# Mutations in a Minibinder Against a Phasin Protein

The target is a phasin protein from Pseudomonadota.

Target sequence: MPTKPEDAVAQMQKKNLESAMRLAQLSIENSQRILQLQVDVAREIFDDGVNSAKALAQAKSPQDAMELRARYAQHAADKMFSCSRSIAEITSDMQAELGHLVSDQLNKGGQEMFDAMQQMLKGMPLNSHAAAEALQHTFDTARKTLEQVAKASSDAFSSFAQMPGGKK

Starting binder: MSPAERAGEAARNIKKFDDLLDKALDQFEDGLDKAGVDDKYKSLLVAMMRSFNSGLSRDFRPAQ

Co-folded model of the target and the binder:
Amino acid sequence: MPTKPEDAVAQMQKKNLESAMRLAQLSIENSQRILQLQVDVAREIFDDGVNSAKALAQAKSPQDAMELRARYAQHAADKMFSCSRSIAEITSDMQAELGHLVSDQLNKGGQEMFDAMQQMLKGMPLNSHAAAEALQHTFDTARKTLEQVAKASSDAFSSFAQMPGGKK
Amino acid sequence: MSPAERAGEAARNIKKFDDLLDKALDQFEDGLDKAGVDDKYKSLLVAMMRSFNSGLSRDFRPAQ
């Protein structure tokens, strides 16, 4: 545990950096999944276009050519729609994970912060019993407010996770 | 909901939580003043809470 006020602030800043690094890793992993999905869909659409060109070269009538073009256009549109839906689902899942991480950090990290603050104040003289009560009330209020923000954060991100990802 | 719409809503939620955290910090500082906490201790406690809040807000934002 830190023994000086400056060390307590530095320890808090270090913990904030560690949390930022963990959340950045999550964001990078999900961005890589989205990029890979987009590359795969683009490759599939390109391959379908090549196959469509070969089939059009063998078409026996204008009706056959029109039907082939319509079929490949529909397949490409279906793949693009499915890709968009998959991206929405990945984003929704990431936001749910962020909500849980936020709530955990606010609850656990917040308690550690207030514990460190109380250790720092053990050496501070207070002029009256009323001042001590006001200080305790201030800490209790701040703790409850952060708990309410943590709950609101968790509820908001959980609502995102349950939203449909754009079907059909 | 489209991916762009989901990203926009996430950004609005992050700003909403930033605003709530800022309000909580202001109320904390006011409470320390009313309790008569010395300016040196007040500055340190506010800096600790500001650092905690700022780290969380930065962590929620999507990477550019």

All structures and effects on binding below are predictions, plausible estimates that have not been measured.

## Step 1: A35V

Binder Ala35, in the first helix, rests against target Ala134 and Leu135. If it becomes valine, predicted binding falls sharply, and the mutation is discarded. The variant cannot be placed reliably on the target, perhaps because a branched side chain crowds this close approach.

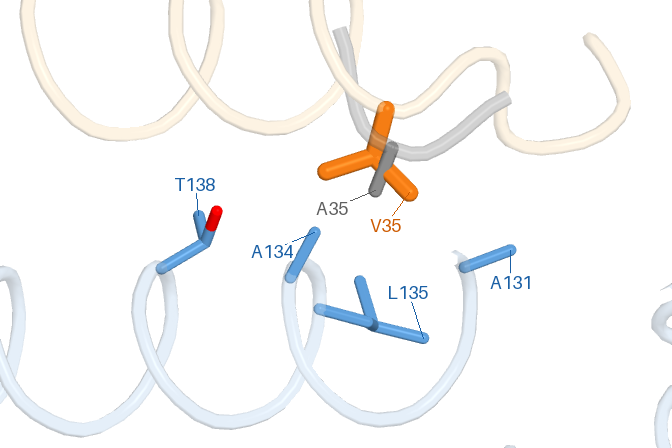
A35V beside target Ala134 and Leu135, with the old side chain gray, the new one orange and target residues blue. Dashes in these pictures mark polar contacts in a single prediction; the description keeps to bonds found in a majority of the models.

## Step 2: S51Q

Binder Ser51, in the second helix, hydrogen-bonds to target Asn16 through both backbone and side chain. The S51Q variant is predicted to bind more strongly and becomes the parent sequence. Glutamine keeps the backbone bond and reaches target Gln13, so its extra length may outweigh the lost side-chain bond.

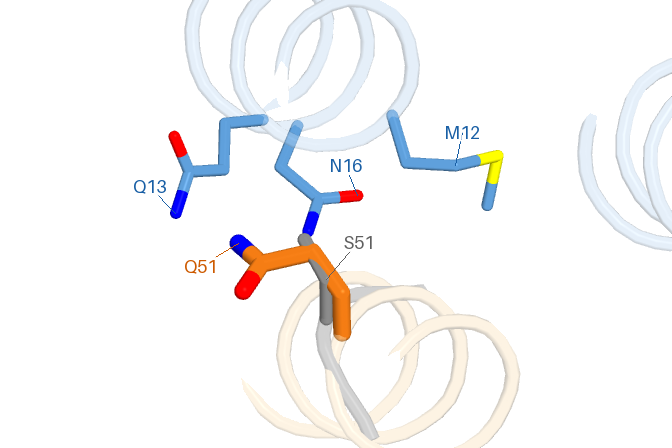
S51Q with target Met12, Gln13 and Asn16.

## Step 3: R6Y and R58H

Binder Arg6, in the first helix, contacts target Phe160, while Arg58, in the second, grazes target Asn16. The computed verdict is a roughly equivalent binder, and neither mutation is kept. Tyrosine still meets Phe160 and histidine only brushes target Ala20, suggesting an exchange of comparable contacts.

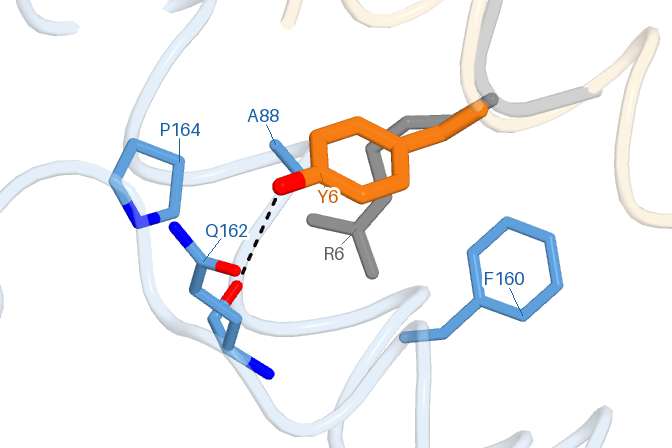
R6Y near target Phe160 and Pro164, with the old binder overlaid on the new pose.

## Step 4: Y41D

Binder Tyr41, in the second helix, lies against target Leu121 and Met124. Relative to the parent sequence, Y41D is predicted to strongly disfavor complex formation and is dropped. No dependable arrangement emerges, probably because a short, charged aspartate cannot replace a ring among nonpolar neighbors.

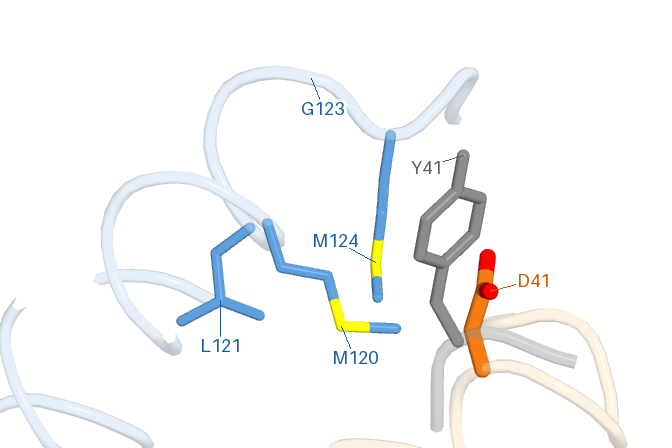
Y41D with target Leu121 and Met124.

## Step 5: Q27K and F60E

Binder Gln27, in the first helix, skims target Thr145, and Phe60, in the second, contacts target Val102, Ser153 and Phe157. With both mutations, modelled binding drops steeply, so the parent sequence stands. The variant's placement is uncertain. A charge on that largely nonpolar patch is a plausible cause, although the lysine may contribute.

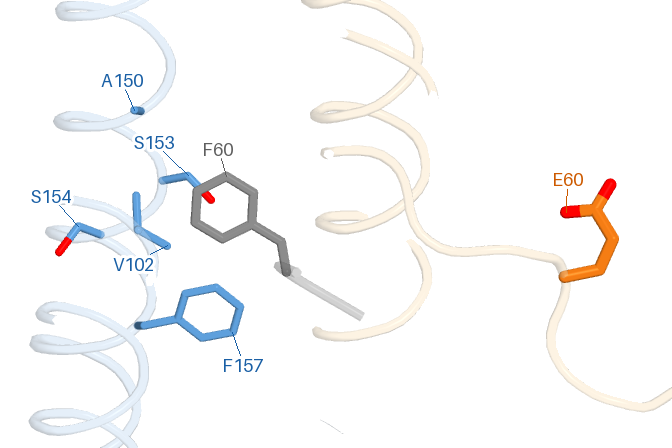
F60E near target Val102, Ser153 and Phe157, with the variant overlaid on the earlier pose.

## Step 6: N53I

Binder Asn53, in the second helix, has no consistent contact with the target. The N53I variant is expected to bind far less strongly and is rejected. It yields no reliable complex, a result the contacts do not explain.

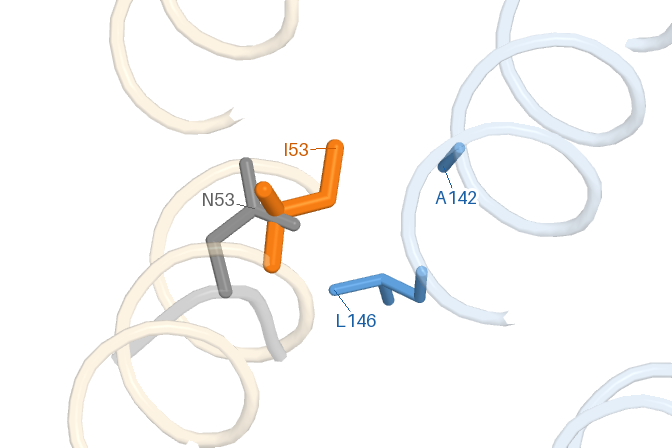
N53I with target Ala142 and Leu146.

## Step 7: M49F

Binder Met49, in the second helix, touches target Met113 and Leu146. The predicted verdict on M49F is an improved binder, and the mutation joins S51Q in the parent sequence. Phenylalanine retains both contacts and adds target Phe114. Its rigid ring probably fills this hydrophobic patch better, even though binder Arg6 loses target Phe160 and binder Phe60 loses target Val102.

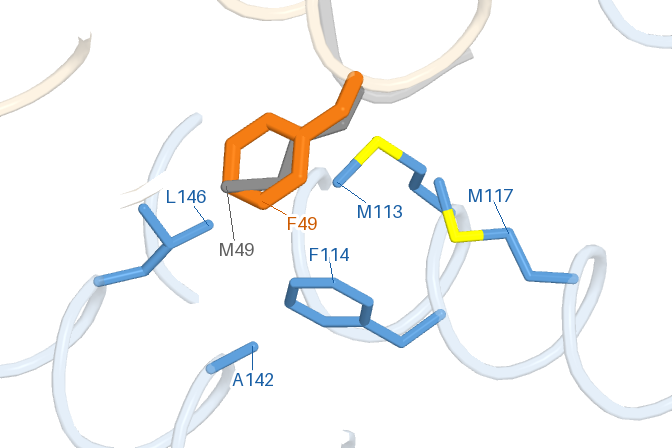
M49F with target Met113, Phe114 and Leu146.

## Step 8: G31S and L56D

Binder Gly31, in the first helix, makes a backbone hydrogen bond to target Thr138, and Leu56, in the second, meets target Gln105 and Leu106. Compared with the parent sequence, the pair greatly disfavors the modelled complex and is set aside. The binding geometry is unresolved. Serine could crowd a tight junction, or aspartate could bury a charge.

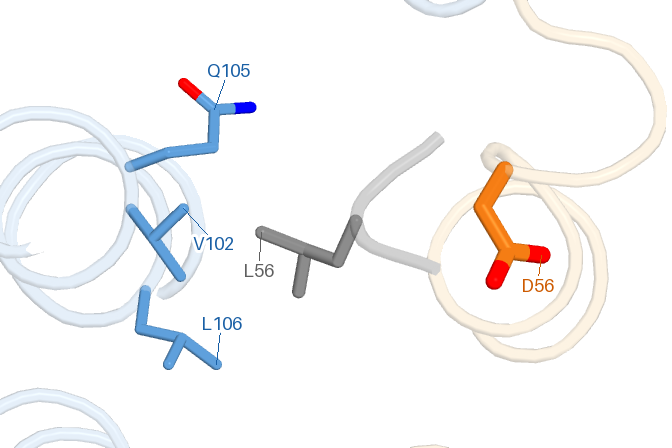
L56D near target Gln105 and Leu106, with the variant overlaid on the earlier pose.

## Step 9: E9R and Q51Y

Binder Glu9, in the first helix, lacks a regular target partner, while Gln51 touches target Gln13 and bonds through its backbone to target Asn16. If both are mutated, predicted binding declines severely, so neither change is retained. Arginine finds no steady partner, while tyrosine preserves glutamine's contacts and adds target Met12. However, binder Phe17 loses target Val102 and binder Leu56 loses target Gln105, so either the bulky ring or the charge reversal may shift the binder.

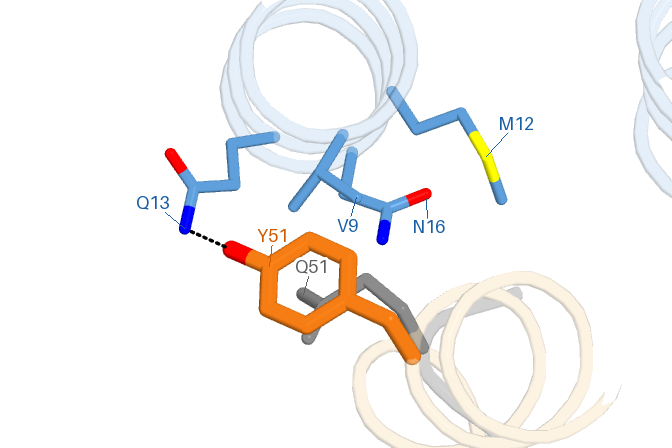
Q51Y with target Met12, Gln13 and Asn16.

## Step 10: N13Y and F52W

Binder Asn13, in the first helix, lightly contacts target Ala156 and Phe160. Binder Phe52, in the second, nestles among target Met12, Gln105, Leu106, Gly109, Gly110, Met113 and Leu146. The double variant is predicted to bind much more weakly and is discarded. It has no trustworthy placement. Tryptophan may overfill the hollow over the glycines, though the tyrosine cannot be excluded.

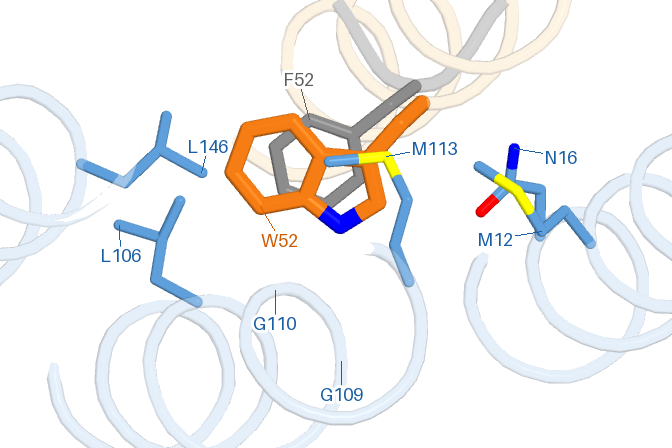
F52W with target Gly109, Gly110, Met113 and Leu146.

## Step 11: L32M

Binder Leu32, in the first helix, only grazes target Leu135 and Thr138. Computation judges L32M a greatly impaired binder, and leucine stays. No well-defined complex is found. Such light contacts hardly explain the loss, although leucine might help brace the binder's own helices.

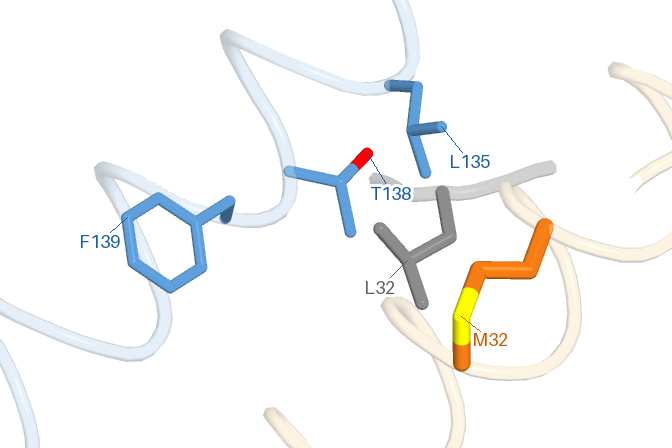
L32M with target Leu135, Thr138 and Phe139.

## Step 12: F52N and D59G

Binder Phe52 occupies the hollow around target Gly109 and Gly110. Further along the same binder helix, Asp59 hydrogen-bonds to target Ser19 and touches target Leu23. Relative to the parent sequence, the pair is expected to disfavor association and is not kept.

Asparagine retains only target Met113, and glycine just brushes target Ser27 and Leu98. Binder Phe17 and Phe28 also lose target Val102 and Phe114, respectively. An emptied hollow is a likely cause, but glycine may also loosen the helix.

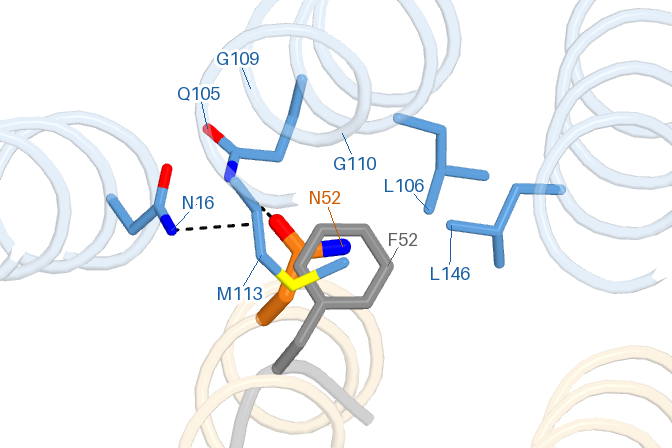
F52N with target Gly109, Gly110 and Met113.

## Step 13: A10V and F28L

In the binder's first helix, Ala10 touches target Phe160, and Phe28 sits among target Phe114, Met117, Thr138, Phe139 and Ala142. With both mutations, predicted binding falls markedly, and the parent sequence is unchanged. The variant cannot be positioned with confidence. Leucine may underfill the aromatic pocket, but its effect cannot be separated from that of valine.

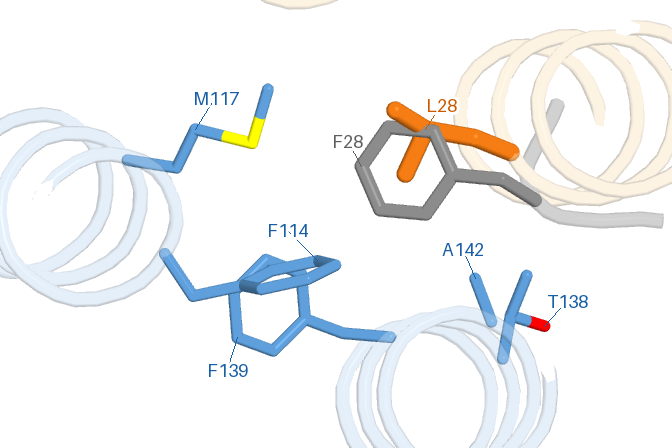
F28L with target Phe114, Met117 and Phe139.

## Step 14: R58M and P62A

Binder Arg58 and Pro62, late in the second helix, have no persistent target contacts at this stage. The double variant is predicted to bind more strongly, and both mutations enter the parent sequence.

Methionine meets target Ala20 and alanine meets target Leu23. Elsewhere, binder Glu9 gains a hydrogen bond to target Ser159, and binder Leu20 and Lys23 reach target Gln148 and Thr145, respectively. Binder Phe17 loses target Val102 and Leu106, and binder Phe28 loses target Phe114. Removing proline may steady the helix while nonpolar side chains suit this surface, but neither mutation is tested alone.

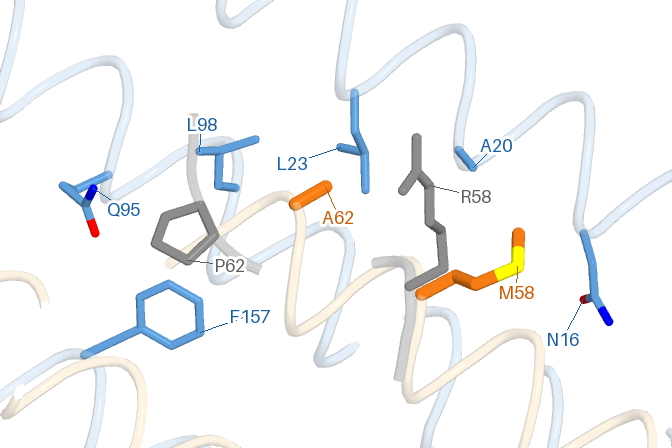
R58M and P62A with target Ala20 and Leu23.

## Step 15: A10L and D59S

Binder Ala10 now lacks a stable target contact, while Asp59 still engages target Ser19 and Leu23. The predicted verdict is an approximately equivalent binder, and the pair is not adopted. Leucine reaches target Phe160, and both serine and the backbone of binder Gly55 hydrogen-bond to target Gln105. Binder Met1 and Ala62 lose target Met163 and Leu23, respectively, so gains and losses may cancel.

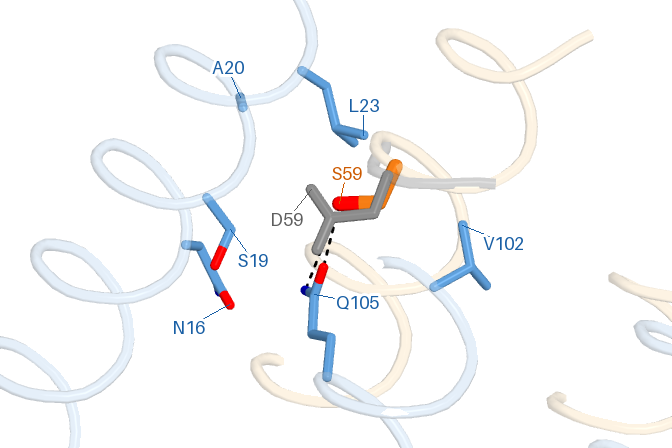
D59S with target Ser19, Leu23 and Gln105.

## Step 16: Y41F

Binder Tyr41 contacts target Leu121 and Met124 and now also hydrogen-bonds to the backbone of target Gly123. Against the parent sequence, Y41F leaves modelled complex formation essentially unaffected, and tyrosine is retained. Phenylalanine keeps the nonpolar contacts without the hydrogen bond. Binder Leu32 loses target Thr138, and binder Gln51 loses a hydrogen bond to target Gln13. Together with Y41D, this suggests that the ring matters more than its hydroxyl.

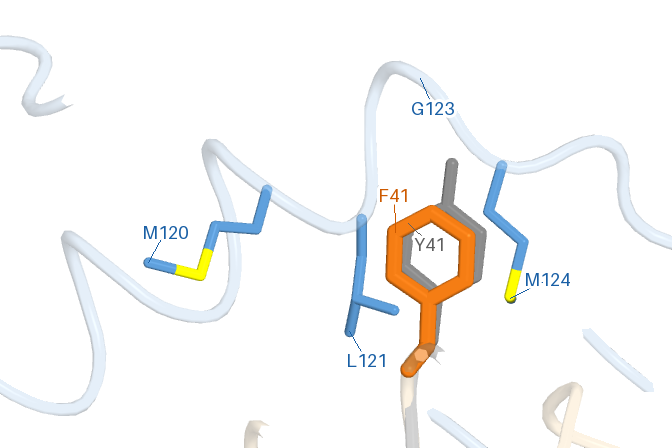
Y41F with target Leu121, Gly123 and Met124.

## Step 17: M58I

Binder Met58 rests on target Ala20. If it becomes isoleucine, predicted binding stays about level, and methionine is kept. Isoleucine makes no lasting target contact, binder Gln27 gains target Thr141, and binder Met1 loses target Met163. The Ala20 contact therefore seems dispensable.

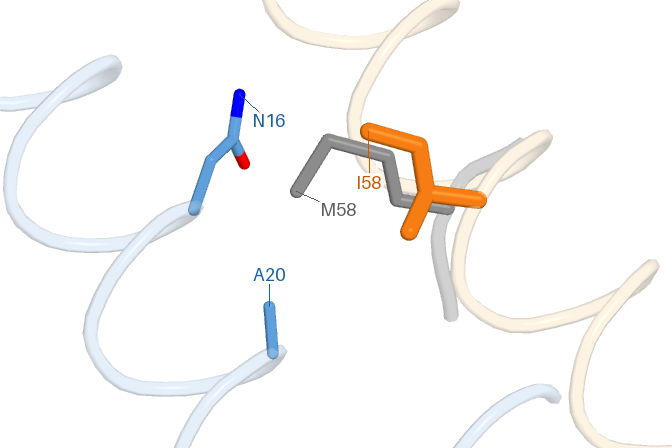
M58I with target Asn16 and Ala20.

## The resulting design

The best design carries M49F, S51Q, R58M and P62A. It is predicted to bind far better than the starting binder, with a confidently modelled interface.

Final sequence: MSPAERAGEAARNIKKFDDLLDKALDQFEDGLDKAGVDDKYKSLLVAMFRQFNSGLSMDFRAAQ

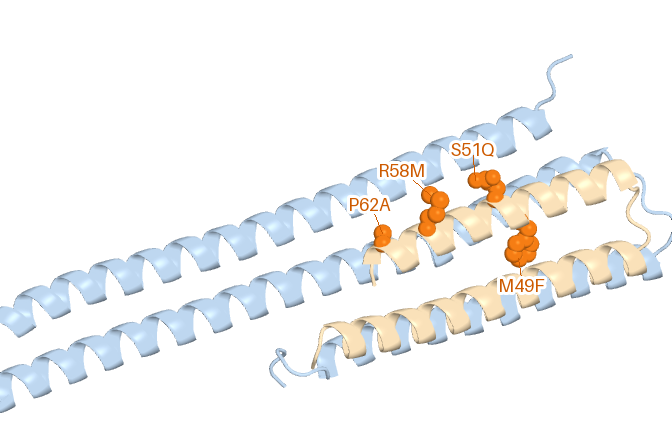
The final complex, with the target pale blue, the binder pale orange and side chains that differ from the start as orange spheres.

## What the predictions favor

The predictions favor two binder helices presenting a broad hydrophobic face. The clearest evidence supports phenylalanine at binder position 49, against target Met113, Phe114 and Leu146, and either tyrosine or phenylalanine at 41, against target Leu121 and Met124. Binder Phe28, Phe52, Leu56 and Phe60 also appear to carry the interface, although each is altered only alongside another residue.

Around this core, the binder fares best with a small alanine at 35, a long polar glutamine at 51, and Leu32 and Asn53 left intact. Methionine or isoleucine at 58, together with alanine at 62, suits the end of the second helix. The predictions argue against placing acidic residues on the hydrophobic face, adding bulk where the chains approach closely, and resizing the rings at binder positions 28 and 52.